# Side-chain swaps in a minibinder against an Actinomycetes core-binding domain

A binder at this site must pair with charged and polar side chains on the target's helices while also covering nonpolar ones on nearby loops. Burying nonpolar surface is generally favorable, whereas taking a charged group out of water is costly unless it finds a partner. The target is a core-binding (CB) domain-containing protein from Actinomycetes, and the binder is a helical protein of 77 residues.

Target sequence: MQLLNLDKITLGMPGAWAGFLRDWDRTLRAGNYPETTRYNYLLAVAQLARYLGDRGPGGEEGTQDPVNVTKPQIEAFQAWMISSRSASTAVNKHKAMQQFFKWLAVDEGEIDRSPMEHVKQPRTSQKL

Starting binder sequence: GEKELLEAKMKDVKEKMDPADAAEIFKAFKEYHAALTKANGGDPSIPFDVDKVPDNMYDNLITHLELLVRKVKKRKQ

A model of the two together, with the target as the first chain:
């Protein structure tokens, strides 16, 4: 019973999405990230990829390739996560997406700027 | 909330899909729940009980159930 299975996580994904997620896992393994951290990161970004493929909001820019993901597409996904799951869950997805697009921009050089740069973290319920 | 969403999706699988497909999906779902429980420091031998799922696990369980359904539906295209 292996929790992290890249073939299952990337099932049915466009090749560019699947390829970058596999490369990111390799980078995270090289950084000695625990399996649970890598799993939650990869799964969150895979959810973004599937959301874009299923819904198609903002056209087709990021649907086939993460290098084309736009701020409006990320904001739409984040709003959907808030409404369909919770603000707290959406914060976790936001953090994962922030790390992925930073890696894609800074480490891989595949994009000039992260589309997360001006995306605000979801507000959560007031704590008492 | 997330518990009710998981319950609704499990009900849809049971009621709307072929019984053989539903059985395959629930078998794989229970295996995933055990793996997820182990990864979070719990006892993987404890059976799935929707009322006893820790709050932080519902999203992963919902997401995986959706993937299992997608896999079965794509195979039948």
């Amino acid at each position: 019973m292996q929790l992290l299975n890249l073939d299952k996580i990337t099932l049915g994904m466009p090749g560019a999405w699947a390829g970058f997620l596999r490369d990111w896992d390799r980078t995270l393994r090289a950084g000695n990230y625990p399996e649970t951290t890598r799993y939650n990161y990869l799964l969150a970004v895979a959810q973004l990829a599937r959301y874009l493929g299923d819904r198609g909001p903002g056209g087709e820019e990021g649907t086939q390739d993460p290098v084309n993901v736009t701020k409006p597409q990320i904001e739409a996904f984040q709003a959907w996560m808030i409404s369909s799951r919770s603000a707290s869950t959406a914060v976790n997805k936001h953090k994962a997406m922030q790390q992925f697009f930073k890696w894609l921009a800074v480490d891989e050089g595949e994009i000039d700027r992260s589309p997360m740069e001006h995306v605000k973290q979801p507000r959560t319920s007031q704590k008492l | 909330g997330e518990k009710e969403l998981l319950e609704a999706k499990m009900k849809d699988v049971k009621e709307k899909m072929d019984p053989a497909d539903a059985a395959e999906i629930f078998k794989a779902f229970k295996e995933y729940h055990a793996a997820l429980t182990k990864a979070n420091g719990g006892d993987p031998s404890i059976p799935f009980d929707v009322d006893k799922v820790p709050d932080n696990m519902y999203d992963n369980l919902i997401t995986h159930l959706e993937l299992l359904v997608r896999k079965v539906k794509k195979r039948k295209q």

All structures and outcomes here come from computational prediction, and none has been checked by experiment. Each design is made from, and compared with, the template, meaning the best-ranked sequence up to that point. Swaps carry forward only when a design becomes the template.

## Design 1: E2A

Glu2, on the binder's first helix, lies against target Arg85 and hydrogen-bonds to target Thr89. With alanine here, the design ranks worse. The binder cannot be placed reliably, so new contacts are unknown, but alanine plausibly lacks both the reach and the polarity for this spot.

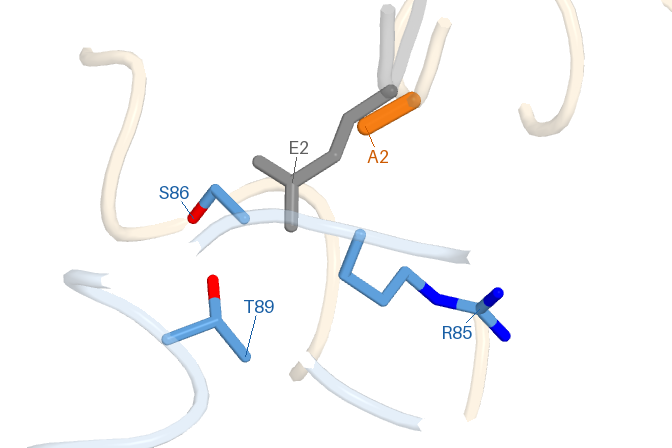
E2A beside target Arg85, Ser86 and Thr89, with the old side chain in gray, the new one in orange and target residues in blue. Only one of the repeated predictions is pictured each time, with dashes for its possible hydrogen bonds; the text goes by what most predictions agree on, which may be fewer bonds.

## Design 2: A35V

Ala35, on the binder's second helix, touches target Met1. Valine leaves the ranking about the same. It reaches target Leu3 as well as Met1, but binder Tyr32 and Leu36 lose contact with Leu3, so the changes may cancel.

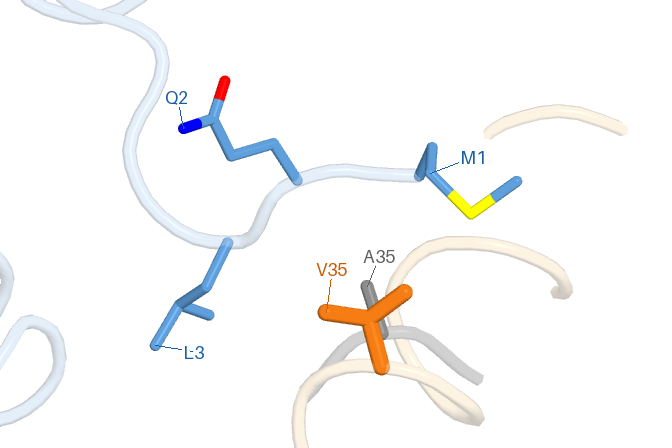
A35V near target Met1, Gln2 and Leu3.

## Design 3: Y32F, T63Q and K71G

Binder Tyr32 rests against target Leu3 and Tyr39, hydrogen-bonding to the latter. On the binder's third helix, Thr63 meets target Leu43 and hydrogen-bonds to target Gln47, while Lys71 touches target Leu11. Together the swaps are predicted to boost binding, and this design becomes the template.

Phe32 gives up the hydrogen bond but adds target Met1, Gln63 keeps threonine's partners, and Gly71 only grazes Leu11. Binder Asp59 gains a hydrogen bond to Gln47, while binder Glu66 loses its salt bridge to target Arg85. Phenylalanine may suit the nonpolar patch, although this comparison cannot credit any one swap.

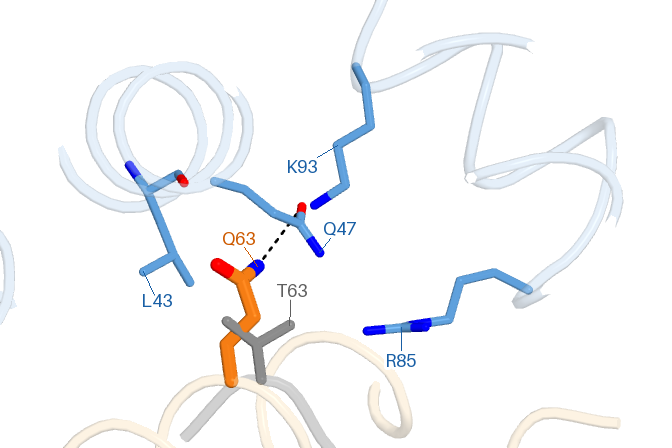
T63Q with target Leu43, Gln47, Arg85 and Lys93.

## Design 4: L36M

Leu36, on the binder's second helix, contacts target Leu3. Methionine brings a predicted loss. It keeps Leu3 and adds target Tyr39, but binder Asp59 loses its bond to target Gln47 and binder Ile62 leaves target Arg85. The longer side chain may shift the binder at the expense of its third helix.

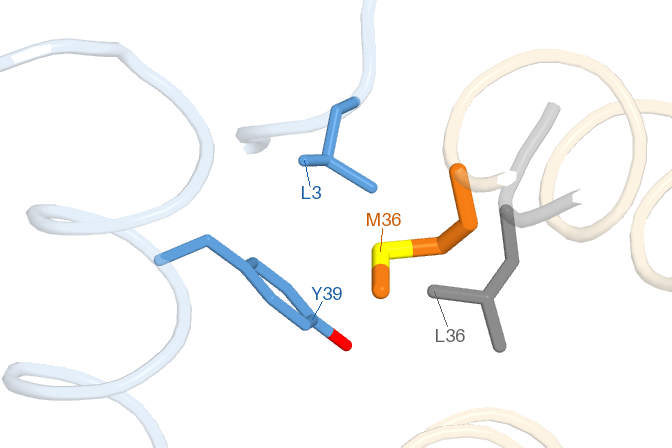
L36M beside target Leu3 and Tyr39.

## Design 5: D51N, Q63T and R70L

Asp51, in a binder loop, has no consistent target partner. Binder Gln63 contacts target Leu43 and Gln47, and binder Arg70 forms a salt bridge with target Asp54 while sitting near the like charge of target Arg50. The combination ranks about level with the template.

Asn51 stays uninvolved, Thr63 keeps the hydrogen bond to Gln47, and Leu70 turns to target Leu11. Binder Glu66 regains target Arg85 as binder Asp59 loses Gln47. Gains and losses may offset each other.

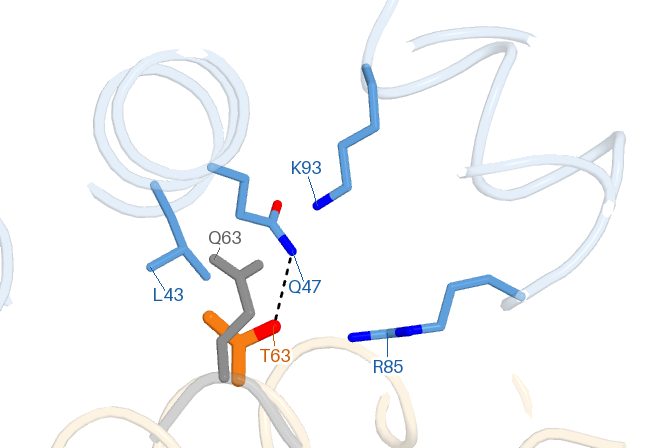
Q63T among target Leu43, Gln47, Arg85 and Lys93.

## Design 6: L5Y, Q63W and G71V

In the template, Leu5 leans on target Arg85, Gln63 engages target Leu43 and Gln47, and Gly71 skims target Leu11. This design is expected to be a far weaker binder. No dependable arrangement of the complex emerges. Every swap adds bulk, so crowding is plausible, but its source cannot be assigned.

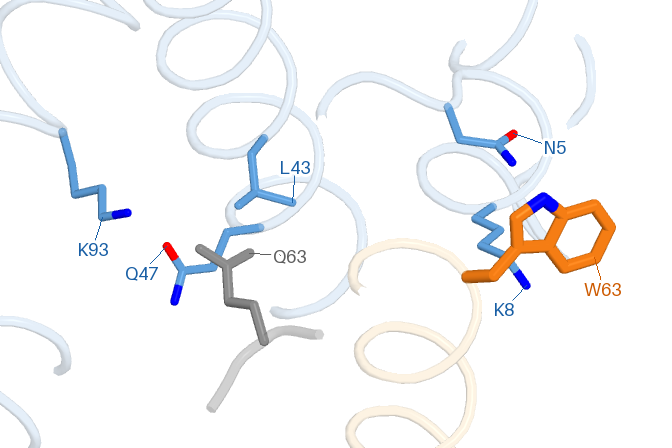
Q63W, overlaid on the template's pose, with target Asn5, Lys8, Leu43, Gln47 and Lys93.

## Design 7: L67S

Leu67, on the binder's third helix, lies against target Lys8. Predicted binding is essentially unchanged with serine. The smaller residue hardly reaches Lys8, and the salt bridge from binder Arg70 to target Asp54 disappears, suggesting that neither contact is critical in this template.

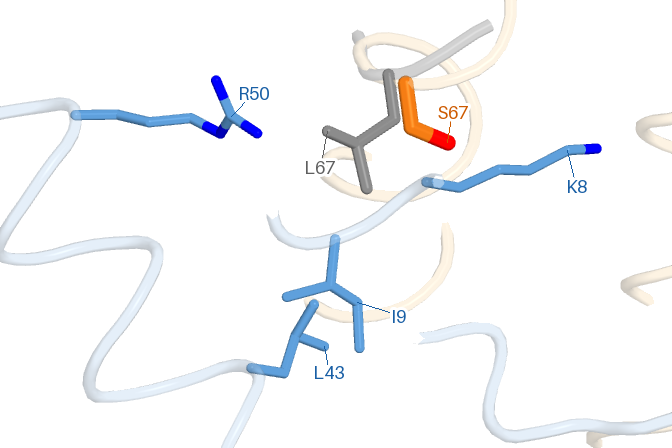
L67S near target Lys8, Ile9, Leu43 and Arg50.

## Design 8: Q63L

Binder Gln63 sits against target Leu43 and hydrogen-bonds to target Gln47. The leucine design is predicted to bind more weakly. Leucine touches both residues but cannot make the hydrogen bond, and binder Asp59 also loses its bond to Gln47. Packing alone appears insufficient here.

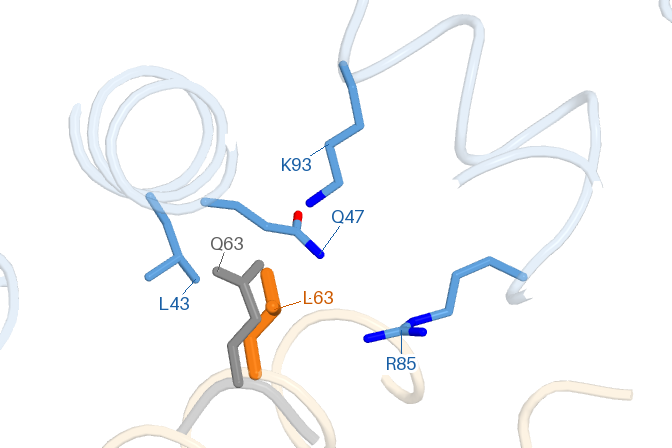
Q63L with target Leu43, Gln47, Arg85 and Lys93.

## Design 9: E2H, D59S and N60V

Binder Glu2 contacts target Arg85 and Thr89, binder Asp59 forms salt bridges with target Arg85 and Lys93, and binder Asn60 hydrogen-bonds to target Asn40. Swapping them together produces a large predicted loss. The binder's position becomes uncertain. Removing acidic groups from a basic patch is a likely cause, though the individual effects are not separable here.

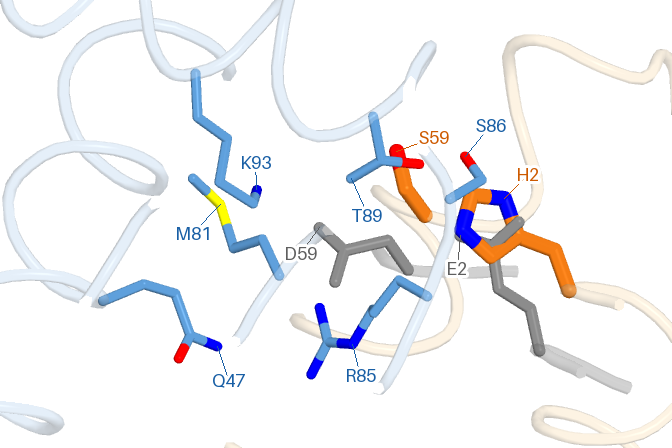
D59S and E2H with target Gln47, Met81, Arg85, Ser86, Thr89 and Lys93.

## Design 10: D59Q

Besides pairing with target Arg85 and Lys93, binder Asp59 touches target Thr89 and hydrogen-bonds to target Gln47. Glutamine in its place ranks far worse. The complex is too uncertain to describe. Because glutamine is polar but neutral and longer, the site probably depends on aspartate's charge, its compactness or both.

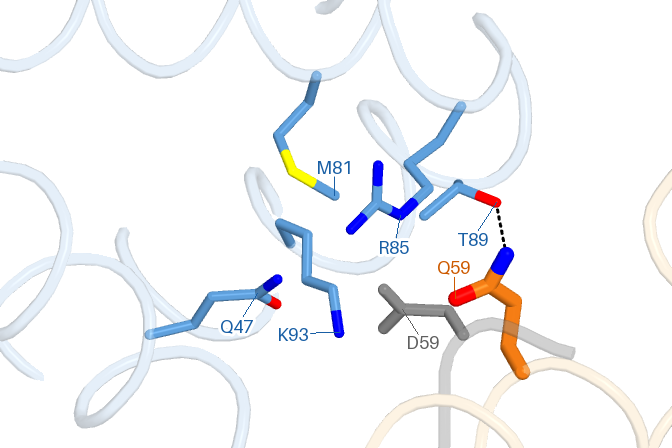
D59Q beside target Gln47, Met81, Arg85, Thr89 and Lys93.

## Design 11: A35V

In the present template, binder Ala35 only brushes target Met1. With valine, the design is predicted to bind far more tightly and becomes the template.

Val35 covers target Met1 and Leu3, while binder Leu36 loses Leu3. The same swap is neutral in design 2, where binder Tyr32 also loses Leu3, whereas Phe32 retains it here. Valine may therefore complement phenylalanine, although the two backgrounds also differ at positions 63 and 71.

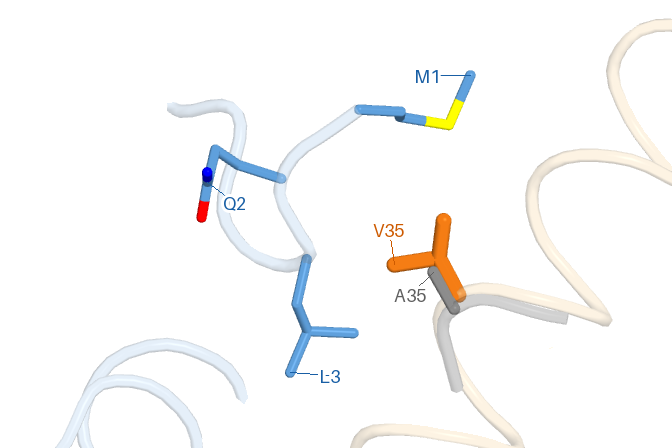
A35V alongside target Met1, Gln2 and Leu3.

## Design 12: Q63T

Binder Gln63 now hydrogen-bonds to target Arg50 as well as Gln47, and still touches target Leu43. Returning to threonine is predicted to diminish binding sharply. Thr63 keeps Leu43 and Gln47 but misses Arg50, probably for lack of length. That bond is absent from the template of design 5, which may explain why Q63T, with other swaps, is tolerated there.

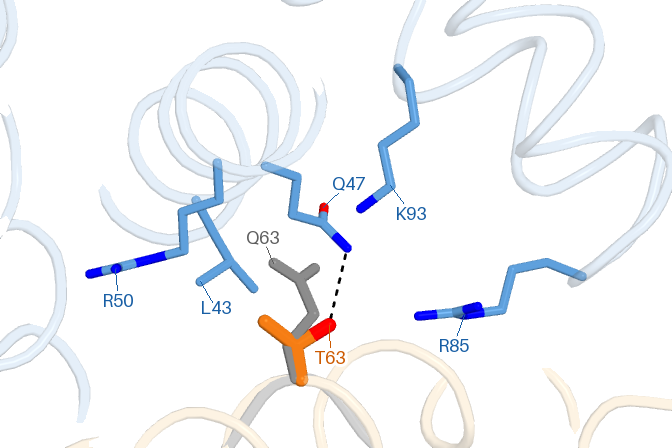
Q63T with target Leu43, Gln47, Arg50, Arg85 and Lys93.

## Design 13: N60Y

Binder Asn60 rests against target Tyr39 in this template. Tyrosine makes for a predicted loss. It keeps Tyr39, adds target Leu43 and hydrogen-bonds to target Asn40 and Asn92. These richer contacts do not explain the result.

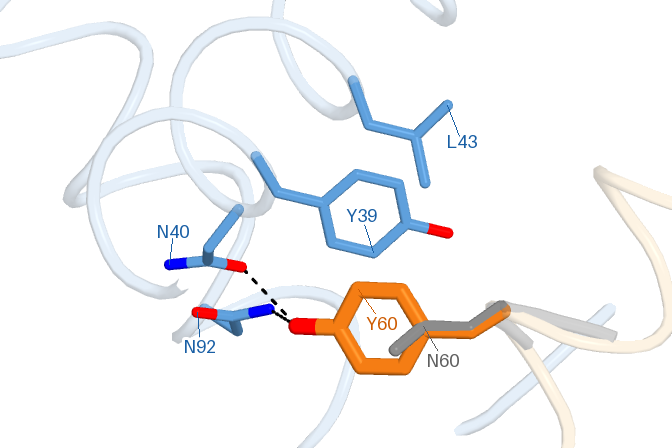
N60Y near target Tyr39, Asn40, Leu43 and Asn92.

## Design 14: E2D

Binder Glu2 lies along target Arg85 and hydrogen-bonds to target Thr89. The aspartate design is expected to be a much weaker binder. Asp2 still touches Arg85 but loses Thr89, and binder Ile62 parts from Arg85. Since the charge is preserved, reach appears to matter, consistent with E2A.

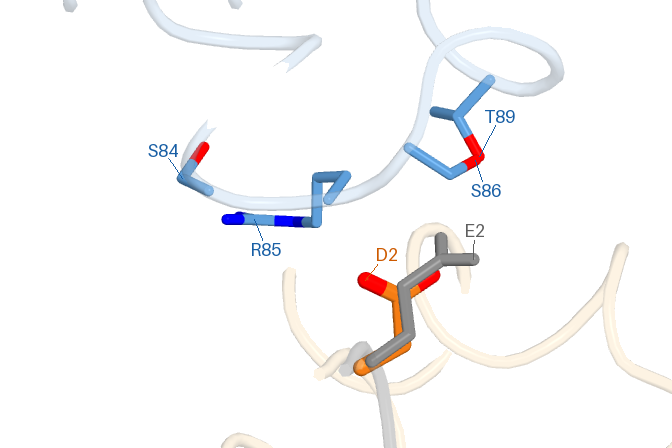
E2D beside target Ser84, Arg85, Ser86 and Thr89.

## Design 15: R70W

Binder Arg70 pairs with target Asp54 and lies against target Arg50 despite their like charges. The design with tryptophan ranks far worse.

The ring moves to target Leu11 and Gly12, and binder Asp59, Gln63 and Leu67 lose their respective contacts with target Gln47, Arg50 and Lys8. Designs 5 and 7 tolerate losing the Asp54 bridge, so wider disturbance by the bulky ring is the likelier cause.

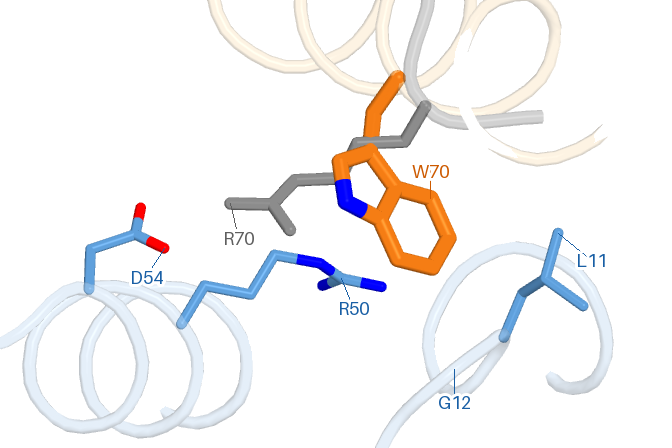
R70W with target Leu11, Gly12, Arg50 and Asp54.

## Design 16: K74L

Lys74, near the end of the binder's third helix, touches target Leu11. Leucine gives a predicted gain, and the design becomes the template. The partner is still Leu11, so the benefit presumably comes from meeting a nonpolar side chain with one that carries no charge.

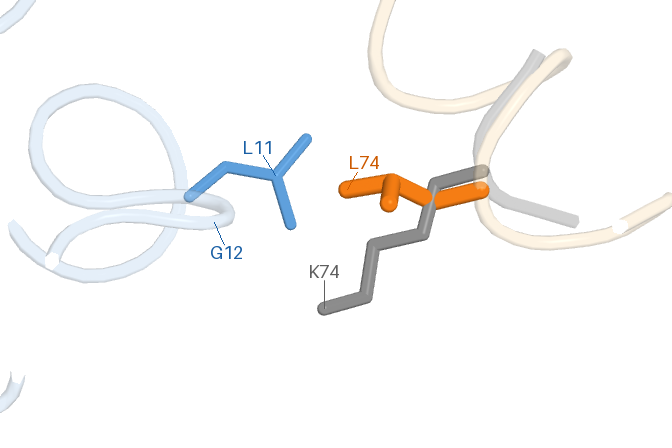
K74L next to target Leu11 and Gly12.

## Design 17: V35S, Q63D and R70M

On the binder, Val35 covers target Met1 and Leu3; Gln63 engages target Leu43, Gln47 and Arg50; and Arg70 meets target Arg50 and Asp54. The swaps make no appreciable difference to the ranking.

Ser35 keeps only Leu3, and Met70 only Arg50. Asp63 loses Arg50 but forms salt bridges with target Arg85 and Lys93. Binder Asp59 gains hydrogen bonds to target Arg85 and Thr89, while binder Glu2 and Leu5 no longer lie against Arg85. New polar contacts may compensate for lost packing.

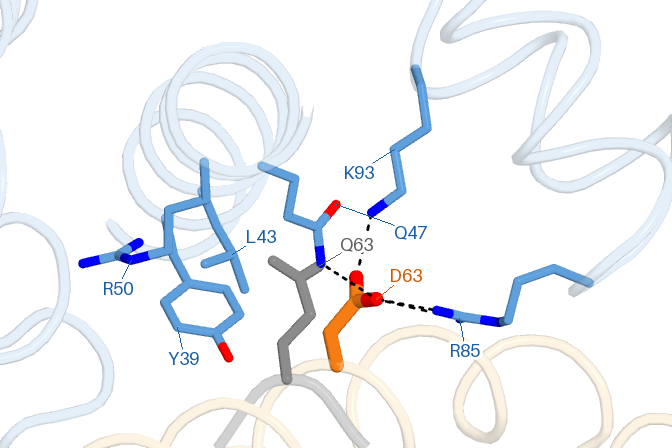
Q63D among target Tyr39, Leu43, Gln47, Arg50, Arg85 and Lys93.

## Design 18: D59L

Binder Asp59 bridges to target Arg85 and Lys93 and also contacts target Gln47 and Thr89. With leucine, the design is predicted to bind far more weakly. It settles into no trustworthy position. Leucine resembles aspartate in shape, so this result and D59Q together suggest that negative charge is the important feature.

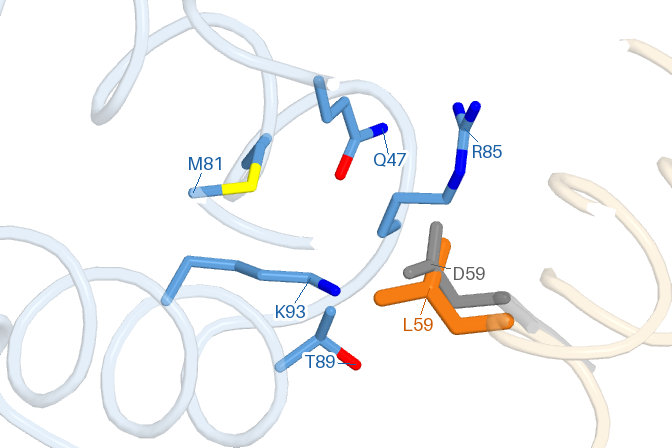
D59L with target Gln47, Met81, Arg85, Thr89 and Lys93.

## Design 19: Q63Y

Binder Gln63 touches target Leu43 and hydrogen-bonds to target Gln47 and Arg50. Tyrosine causes a large predicted loss. It contacts the same residues without the hydrogen bonds, and binder His64 leaves target Lys8. The rigid ring probably cannot put its hydroxyl where glutamine puts its amide.

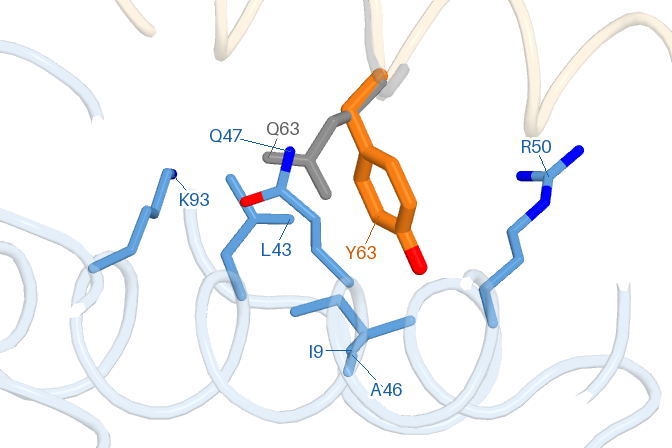
Q63Y near target Ile9, Leu43, Ala46, Gln47, Arg50 and Lys93.

## Y32F, A35V, T63Q, K71G and K74L together

Design 16, which carries these five swaps, is the best overall. It ranks far better than the starting binder, and its interface is predicted with confidence.

Final binder sequence: GEKELLEAKMKDVKEKMDPADAAEIFKAFKEFHAVLTKANGGDPSIPFDVDKVPDNMYDNLIQHLELLVRGVKLRKQ

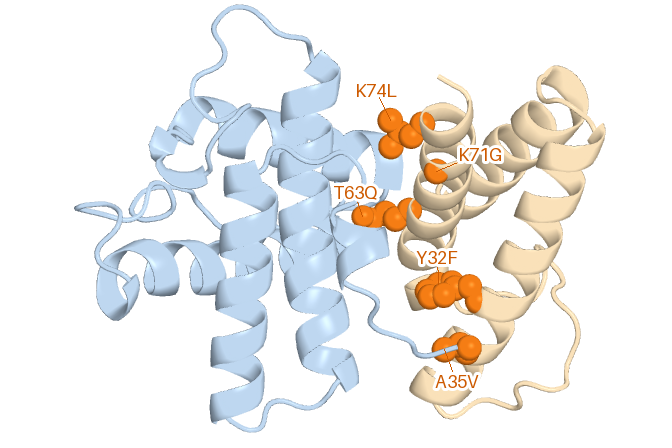
The final complex, with the target in pale blue, the binder in pale orange and side chains that differ from the start as orange spheres.

At the patch formed by target Arg85, Thr89 and Lys93, the predictions favor acidic binder residues: aspartate at position 59 and the longer glutamate at position 2. Binder Leu5 and Ile62 lie against the same arginine. At binder position 63 they favor glutamine, which reaches both target Gln47 and Arg50. Aspartate is tolerated there in the one combination tried.

Against the target's loops, the predictions favor nonpolar side chains: binder Val35, in the company of Phe32, over target Met1 and Leu3, and binder Leu74 on target Leu11.

On the binder, they disfavor neutralizing position 59, shortening position 2, and putting leucine or tyrosine at 63, or threonine once glutamine reaches target Arg50. Methionine at 36, tyrosine at 60 and tryptophan at 70 also rank below their templates, even though each reaches new target residues.